The target was a bacterial carboxymuconolactone decarboxylase-like domain-containing protein, with this sequence: MSNLLTDNEATGKAKEVFDELKEKMGMVPNFFRAQAAVDQEWTAINLSRWKHIMHNERKLDRKTKELIALTVSLVNNCEYCCMAHEDAAKMAGASEDELNELRQVVELFQSFNAIADSLNVPCEI

The starting binder was a nanobody of 115 residues: QLQLVESGGGLVQAGGSMRLSCAASRNPRIAVYGWHRQAPGKQRELVAKIFLGDTDYADSVKGRFTISRDNTKNTVYLQMNSLKVEDTAVYYCAAAALFGWFDYWGQGTQVTVSS

Predicted starting complex, target first:
Amino acid sequence: MSNLLTDNEATGKAKEVFDELKEKMGMVPNFFRAQAAVDQEWTAINLSRWKHIMHNERKLDRKTKELIALTVSLVNNCEYCCMAHEDAAKMAGASEDELNELRQVVELFQSFNAIADSLNVPCEI
Amino acid sequence: QLQLVESGGGLVQAGGSMRLSCAASRNPRIAVYGWHRQAPGKQRELVAKIFLGDTDYADSVKGRFTISRDNTKNTVYLQMNSLKVEDTAVYYCAAAALFGWFDYWGQGTQVTVSS
Repeated sequence: MSNLLTDNEATGKAKEVFDELKEKMGMVPNFFRAQAAVDQEWTAINLSRWKHIMHNERKLDRKTKELIALTVSLVNNCEYCCMAHEDAAKMAGASEDELNELRQVVELFQSFNAIADSLNVPCEI
Repeated sequence: QLQLVESGGGLVQAGGSMRLSCAASRNPRIAVYGWHRQAPGKQRELVAKIFLGDTDYADSVKGRFTISRDNTKNTVYLQMNSLKVEDTAVYYCAAAALFGWFDYWGQGTQVTVSS
């Protein structure tokens, strides 16, 4: 299940992606190695999506985007993404107190979602 | 946000040694740290990187430079031995998150190697 494309195996689009990752972050994360082993075009598309959504300056700042990504990762129990986005949020300026508050908000609304669903709480509108 | 501050640069004779330090204001667990250099009129180049103890080097510095990290001091080092005149450059410490580019840079420190 963890087939990871190696540098020597990378050709075409996968090699282009790996070369850019090495230049711009100094290594090729396993996330991209796993995708490249499945579909090289898919890997290139997803790097482009990440640049557009996460790296480019748009309306939400990087700290906010990383906290949103961490929230999704926590709700889905993705250990790889939780680890990555916690550190990325810290680097973007999140304090440990802010991360602890985020964890409490996530837990609160996972609990409240369960209450609303289990009690069949009707929407007022 | 993460701040990086380099120190330890200066003038050194060819064949000599020098150690650069990079103090980080935060201690992420899985960041990539790199030393880059830029000589006058040249493009900035990655010369060494460290990720969770895994190191790699540009061919031009292999065997002469060693990158290391002291997690207790939250500091990244570049040990430069057998220095050559062509190693003269501004040296920058940089960091990247696992899902990210080298987006966090120090101010740079000048290294000048005299013949």

Residues were numbered sequentially along each chain, not by an antibody scheme. Every structure and outcome here came from a computer prediction, and nothing was measured at the bench.

The site was mostly helical. On the target, Pro29, Phe31, Trp50, Tyr80 and Ala84 offered a hydrophobic surface, alongside the polar His55 and Arg62 and a loop running from Met25 to Met27. The nanobody's CDR3 lay across all of these. Its CDR1 met the target helix bearing Asp87, Lys90 and Met91, and its N-terminus also reached Met91. Each trial edited the best design so far, which we'll call the reference.

## Trial 1: P28G + F99P

In the starting binder, Pro28 rested on the target's Asp87 and Met91. Binder Phe99 lay against target Phe31, Tyr80, Ala84 and His85, and its backbone hydrogen-bonded to Arg62. With both replaced, predicted binding was greatly reduced, and the edits were dropped. The nanobody could not be placed reliably, so we had no new contacts to read. Glycine loosens a backbone and proline restricts one, so either loop may have been disturbed.

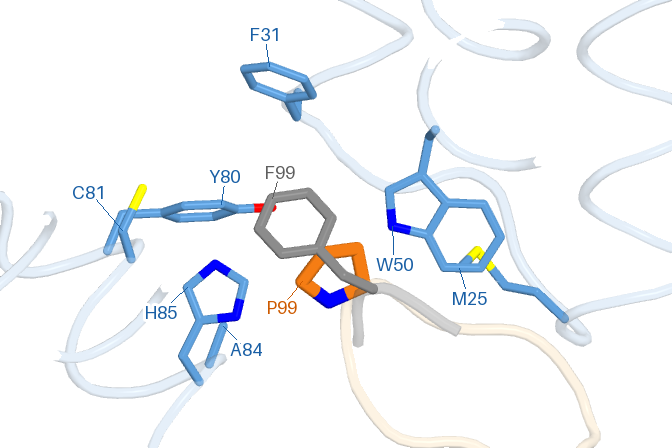
F99P, with the old side chain gray, the new one orange, and target residues including Phe31, Trp50 and Tyr80 blue. Each close-up shows one of several predicted models, with close polar atoms joined by dashes; some don't hold up in repeat predictions, and the text doesn't count them.

## Trial 2: W101F

The binder's Trp101 spread across the target's Glu20, Leu21, Lys24, Met25, Leu47, Trp50, Lys51 and His55. Phenylalanine left predicted binding essentially unchanged, and tryptophan stayed. The smaller ring still reached Lys24, Met25, Trp50, Lys51 and His55, suggesting that the other contacts had contributed little.

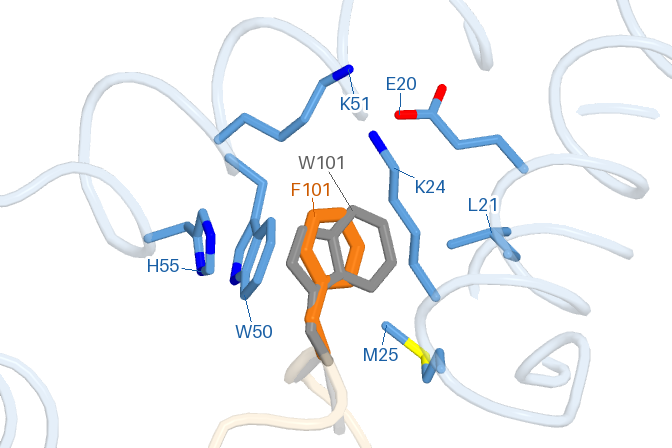
W101F among target residues including Leu21, Lys24, Trp50 and His55.

## Trial 3: F99H + F102W

Here two binder rings changed: Phe99, beside target Phe31 and Tyr80, and Phe102, which lay along target Lys24, Met25 and Gly26. The pair scored about level with the reference and was not kept. His99 hydrogen-bonded to Tyr80 but lost the target's Ala84, His85 and Arg62, while Trp102 added a hydrogen bond to the backbone of target Glu23. Both edits may have been neutral, or their effects may have cancelled.

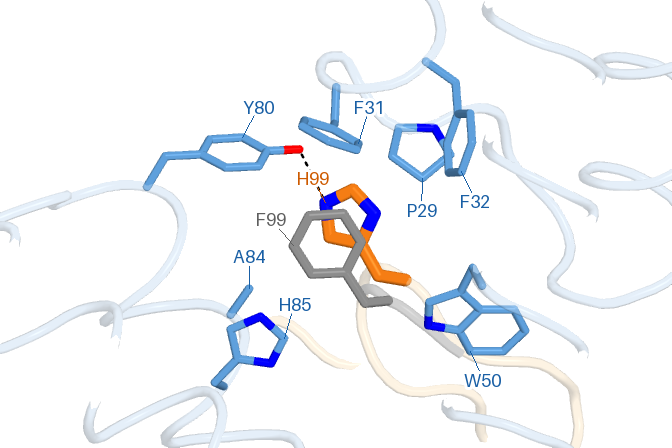
F99H near the target's Phe31, Tyr80, Ala84 and His85.

## Trial 4: F102W

Next, binder Phe102 changed alone. Besides covering target Lys24 through Gly26, it had paired backbone to backbone with Lys24. Predicted binding was improved, and this design became the reference. Tryptophan preserved those contacts and bonded to the backbone of target Glu23. Its ring NH, a donor that phenylalanine lacks, was the likely source of the gain. In hindsight, His99 had probably offset that benefit in the previous trial.

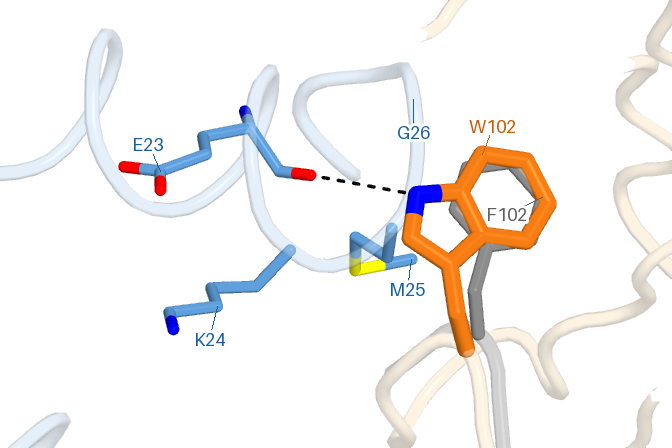
F102W beside the target's Glu23, Lys24, Met25 and Gly26.

## Trial 5: L98W

Leu98, in CDR3, sat among the target's Met27, Pro29, Tyr80 and Ala84. Tryptophan here was predicted to diminish binding, so leucine remained. The new ring kept all those partners, added target Met25 and hydrogen-bonded to Tyr80. The contacts therefore did not explain the loss, though fitting so large a ring may have strained the loop.

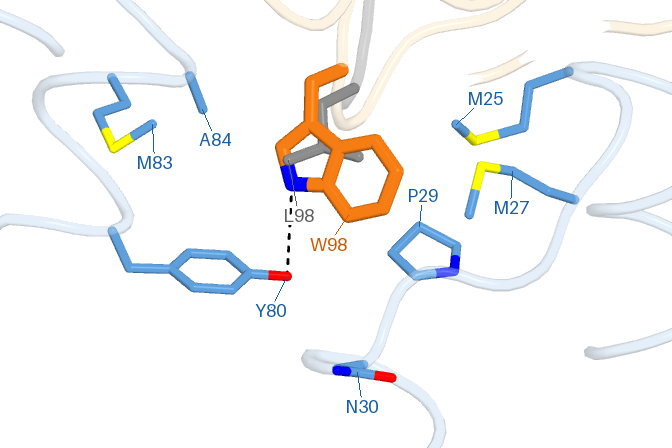
L98W with the target's Met25, Met27, Pro29 and Tyr80.

## Trial 6: D103N

The binder's Asp103 formed a salt bridge with target Arg62 and a hydrogen bond with His55. The asparagine variant scored below the reference and was set aside. Asn103 only grazed those two residues. Since asparagine is nearly the same size as aspartate, the negative charge was probably what mattered.

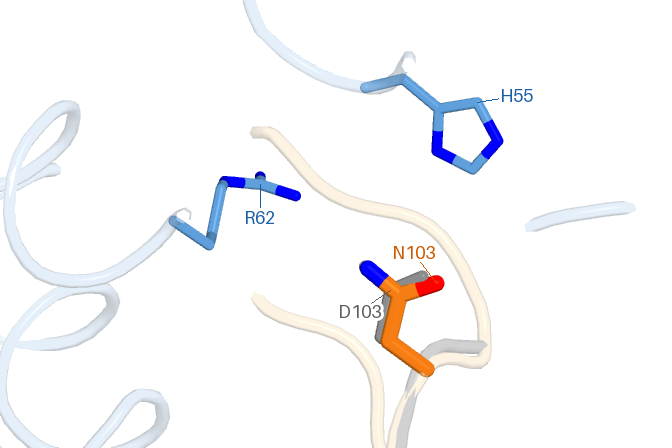
D103N opposite the target's His55 and Arg62.

## Trial 7: I30W + D103L

Ile30, in CDR1, touched the target's Met83, Ala84 and Asp87, while binder Asp103 held target His55 and Arg62. This pair of edits was inferior by the score and was discarded. Trp30 reached target Tyr80 and kept its backbone bond to Asp87, but Leu103 made almost no contact. Losing the salt bridge again offered a plausible cause, although the effect of Trp30 could not be separated out.

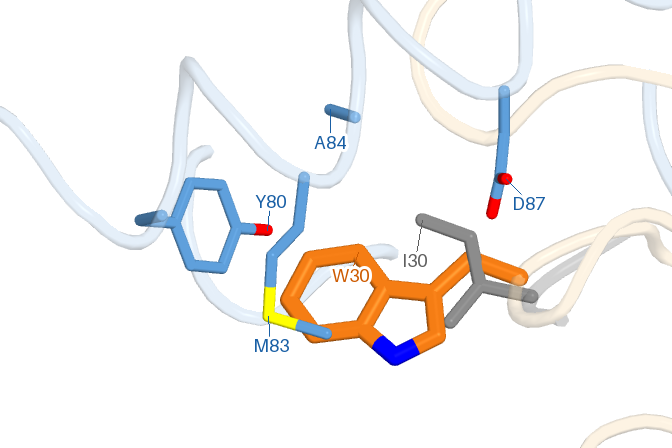
I30W beside the target's Tyr80, Met83, Ala84 and Asp87.

## Trial 8: F99I

Binder Phe99, whose ring met target Phe31, Tyr80, Ala84 and His85, became a branched aliphatic residue. Predicted binding was about the same, and the reference stood. Isoleucine kept Phe31 but otherwise turned to the target's Pro29, Phe32 and Trp50, giving up the backbone bond to Arg62. Binder Trp101 also picked up target Leu21 and Leu47. One set of hydrophobic contacts apparently made up for another.

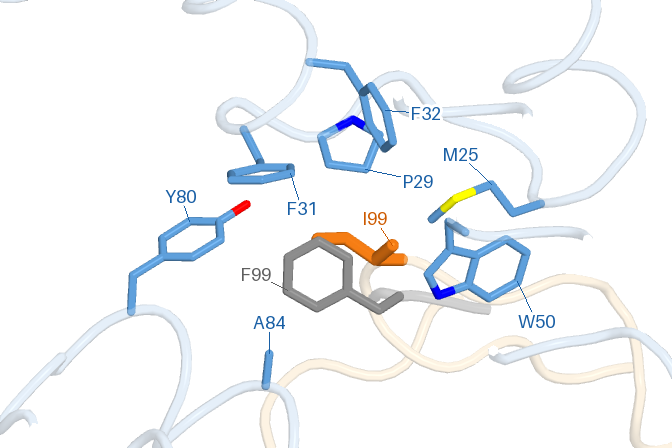
F99I among the target's Pro29, Phe31, Phe32, Trp50 and Tyr80.

## Trial 9: Y104D

At the end of CDR3, Tyr104 leaned on target Met91 and hydrogen-bonded to the backbone of Ala92. Aspartate was expected to hurt binding severely, and tyrosine was retained. Asp104 scarcely reached Met91, and the binder's Gln1 lost contact with Ala92. A short, charged side chain was probably a poor substitute for a ring covering a hydrophobic methionine.

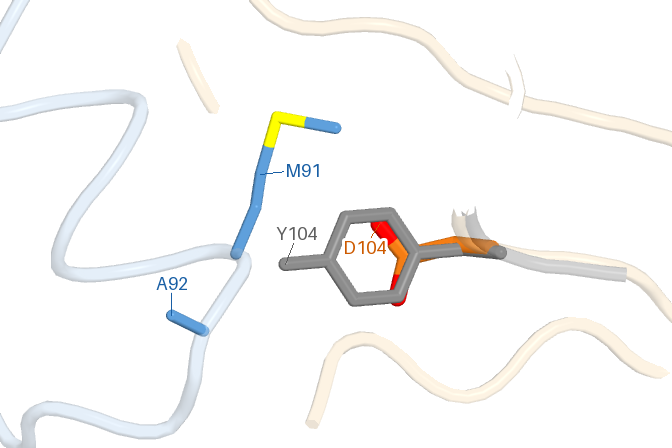
Y104D next to the target's Met91 and Ala92.

## Trial 10: K49R + A97N + F99P

Binder Lys49 touched target Gly26, binder Ala97 sat against target Ala88 and Met91, and Phe99 occupied its usual place by target Tyr80. Together the edits reduced predicted binding, and none was carried forward. Arg49 added a hydrogen bond to the Gly26 backbone, and Asn97 kept alanine's partners. Pro99 traded its predecessor's contacts for target Phe32 and Trp50, while binder Leu98 came away from Tyr80 and Ala84. Proline may have reshaped CDR3, but the trial did not isolate it.

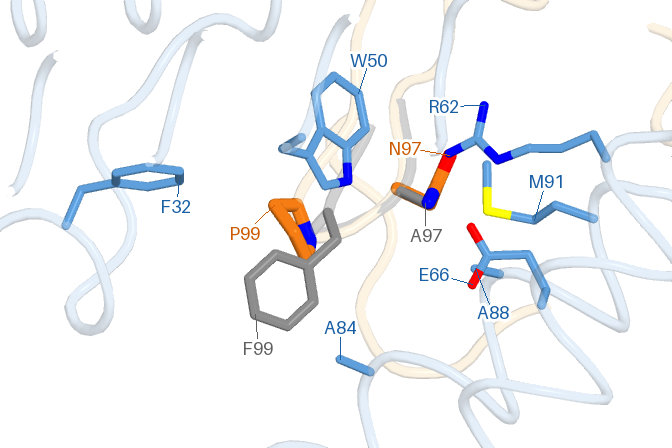
F99P and A97N with the target's Phe32, Trp50, Ala88 and Met91.

## Trial 11: A97W + F99Y + D103Q

These edits all fell in CDR3, where Ala97 faced target Ala88 and Met91, Phe99 faced target Phe31 and Tyr80, and Asp103 paired with target Arg62. The design scored far below the reference and was rejected. No dependable bound arrangement emerged. Crowding at position 97 and the missing charge at 103 were both reasonable suspects.

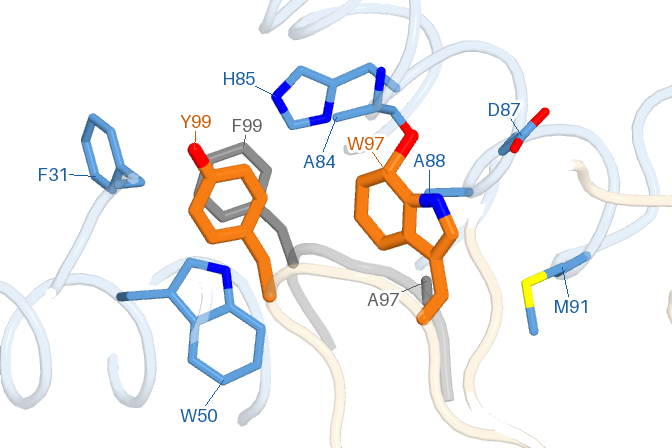
F99Y and A97W near the target's Phe31, His85, Ala88 and Met91.

## Trial 12: P28I + A31M + L98M

The binder's Pro28 and Ala31 both touched target Met91, and its Leu98 lay among target Met27, Pro29, Tyr80 and Ala84. Predicted binding was sharply reduced, so the reference held. Ile28 added target Lys90, Met31 stayed on Met91, and Met98 lost Met27. Nearby, binder Arg29 lost its backbone bond to target Asp87, and binder Ile30 left Ala84. The added bulk may have displaced CDR1, though no single edit could be blamed.

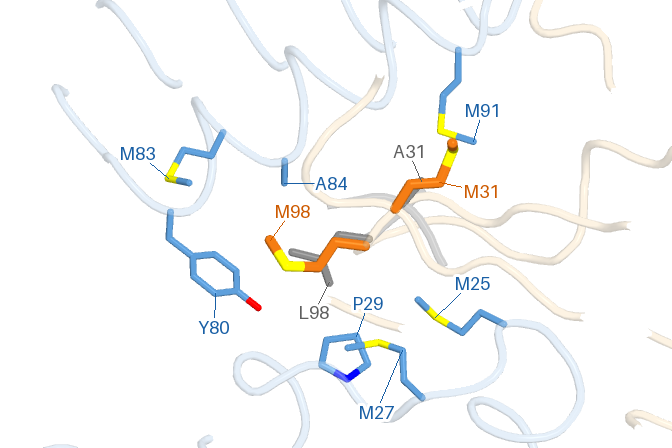
L98M and A31M with the target's Met27, Pro29, Tyr80 and Met91.

## Trial 13: L52R + W102F

Leu52, in CDR2, had no consistent contact with the target, whereas binder Trp102 bonded to the backbone of target Glu23. The combination was predicted to diminish binding and was dropped. Arg52 found no steady partner either, and Phe102 lost the Glu23 bond. Although binder Trp101 gained some packing, the result agreed with trial 4 in pointing to the value of that bond. A cost from Arg52 remained possible.

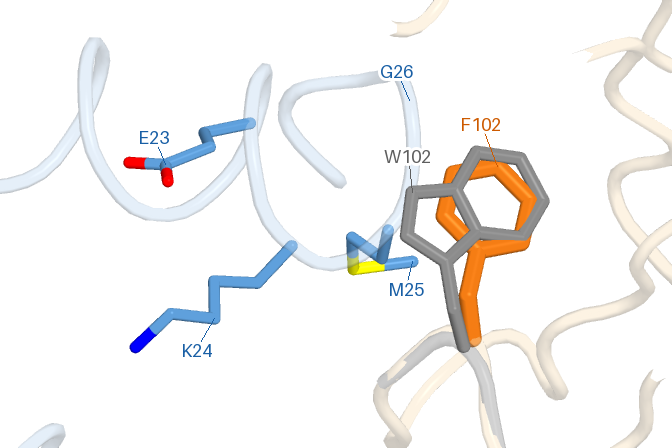
W102F beside the target's Glu23 through Gly26.

## Trial 14: R29L + A95V + F99Y

Binder Arg29 bonded through its backbone to target Asp87, binder Ala95 just brushed target Met91, and Phe99 lay by target Phe31 and Tyr80. By the score, the result was far inferior, and it was not adopted. Leu29 kept the backbone bond, Val95 pressed against Met91, and Tyr99 added target Cys81. However, binder Gln1 lost target Ala92, and binder Ala31 lost Met91. Disturbed packing there, or removal of the arginine's charge, may have contributed, but the contacts did not clearly account for so large a drop.

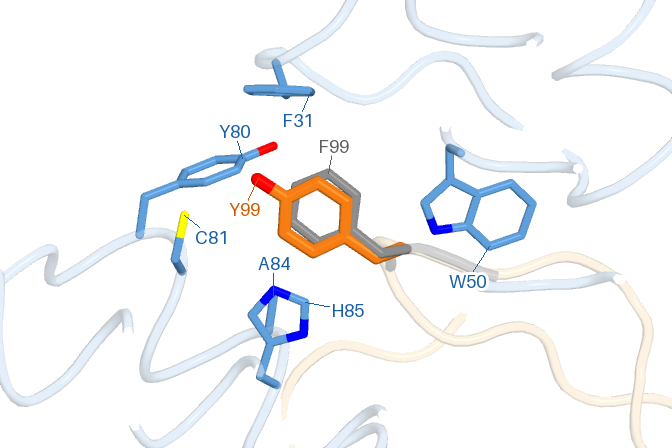
F99Y among the target's Phe31, Tyr80, Cys81 and His85.

## Trial 15: W101F

This edit returned, now with tryptophan next door at 102. In this reference, binder Trp101 touched the target's Lys24, Trp50, Lys51 and His55. Predicted binding was again effectively unchanged, and the edit was not kept. Phenylalanine reached the same residues, so the smaller ring seemed sufficient.

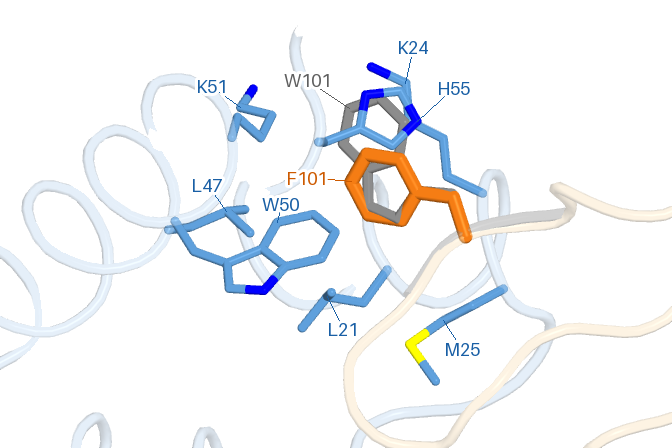
W101F with the target's Lys24, Trp50, Lys51 and His55.

## Trial 16: I30T + F99I + W101F

Binder Ile30 lay against target Met83, Ala84 and Asp87. It changed together with Phe99, by target Tyr80, and Trp101, by target Trp50. This design scored above the reference and replaced it. Thr30 kept Met83 and the backbone bond to Asp87, and added another hydrogen bond to that aspartate. Ile99 settled against target Pro29, Phe31, Phe32 and Trp50, while Phe101 kept tryptophan's partners.

Each CDR3 edit had been neutral alone, which made the threonine hydroxyl an appealing explanation. But I30T was never tried by itself, and the gain may have required the combination.

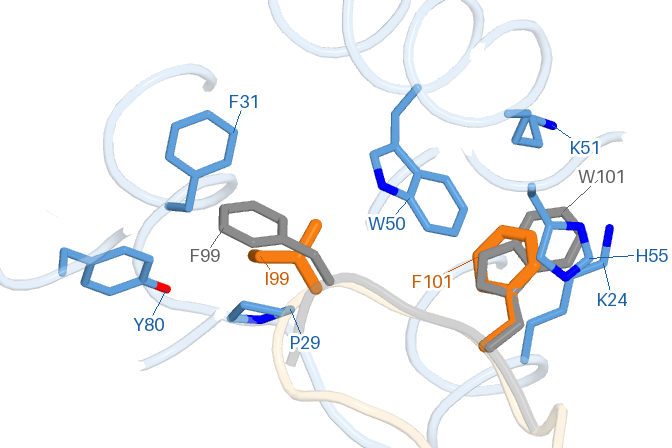
F99I and W101F with the target's Lys24, Pro29, Phe31, Trp50 and His55.

## Trial 17: P28L + L52G

Binder Pro28 still rested on target Asp87 and Met91, and binder Leu52 still lacked a stable partner. These edits were predicted to boost binding, and both entered the reference. Leu28 extended to target Lys90, while Gly52 stayed out of steady contact. Binder Arg26 gained a salt bridge with target Glu96, and binder Leu98 gained contact with target Tyr80 and Ala84.

Leucine may have seated CDR1 better along the helix. Yet Ile28 had also reached Lys90 in the poorly scoring trial 12, so that contact was no guarantee, and Gly52 could have helped indirectly.

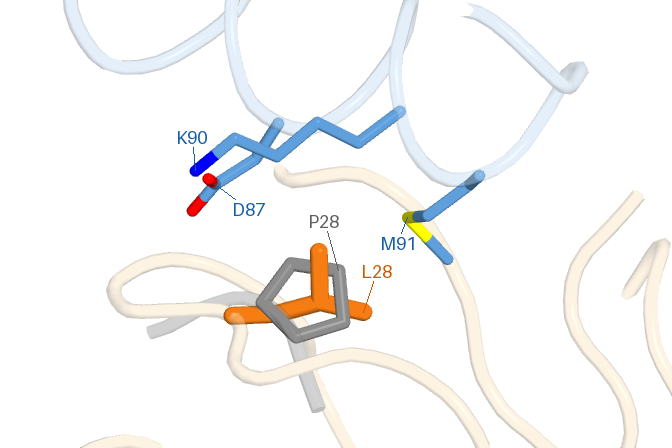
P28L beside the target's Asp87, Lys90 and Met91.

## Trial 18: R26N

The binder's Arg26 now lay against target Lys90, bonded to the backbones of Lys90 and Ala94, and paired with Glu96. Asparagine scored about the same, and arginine stayed. Asn26 retained only a glancing contact with Lys90, so the contacts did not explain the tie. Perhaps water competed well enough for those polar groups that the bonds had been worth little.

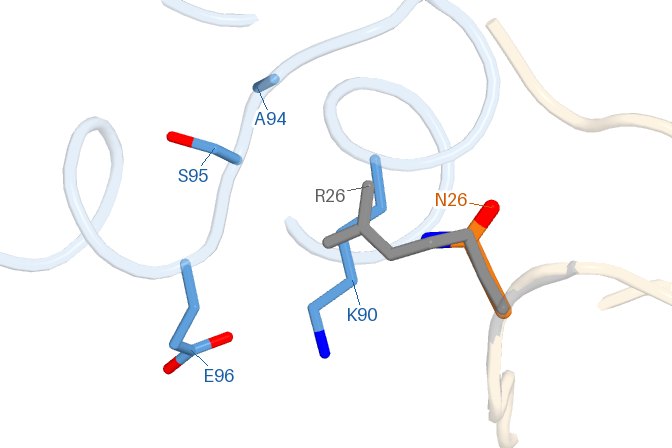
R26N near the target's Lys90, Ala94, Ser95 and Glu96.

## The resulting design

The best design came from trial 17. It carried P28L + I30T + L52G + F99I + W101F + F102W, had a confidently modelled interface, and scored far above the start.

Its sequence was: QLQLVESGGGLVQAGGSMRLSCAASRNLRTAVYGWHRQAPGKQRELVAKIFGGDTDYADSVKGRFTISRDNTKNTVYLQMNSLKVEDTAVYYCAAAALIGFWDYWGQGTQVTVSS

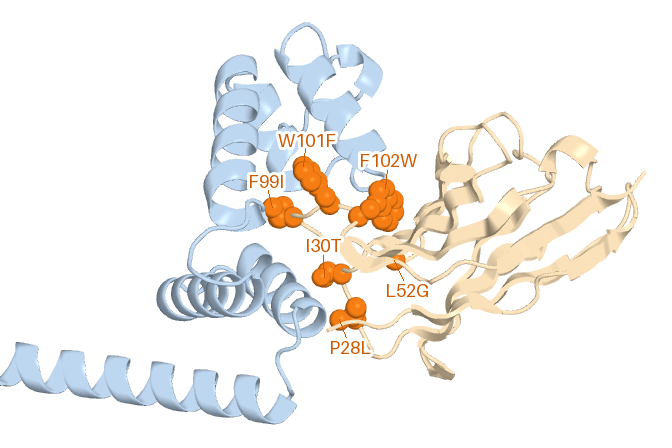
The final complex, with the target pale blue, the binder pale orange, and side chains that differ from the start as orange spheres.

So what did this target want from a binder? The predictions spoke most clearly about the end of CDR3. They favored tryptophan at 102, bonding to the target's Glu23 backbone; aspartate at 103, facing target His55 and Arg62; and tyrosine at 104, covering target Met91. Earlier in that loop they favored hydrophobic side chains without rewarding extra size: leucine over tryptophan at 98, isoleucine or phenylalanine at 99, and either phenylalanine or tryptophan at 101.

In CDR1, they favored leucine at 28 and threonine at 30 against the target's Asp87 helix, though each was supported only in combination. The salt bridge from binder Arg26 appeared dispensable.

The predictions argued against removing the charge at binder position 103 or putting aspartate at 104. More tentatively, because these came with other edits, they disfavored glycine at 28, proline at 99, and larger residues in place of the alanines at 31, 95 and 97, all close to the target's Met91.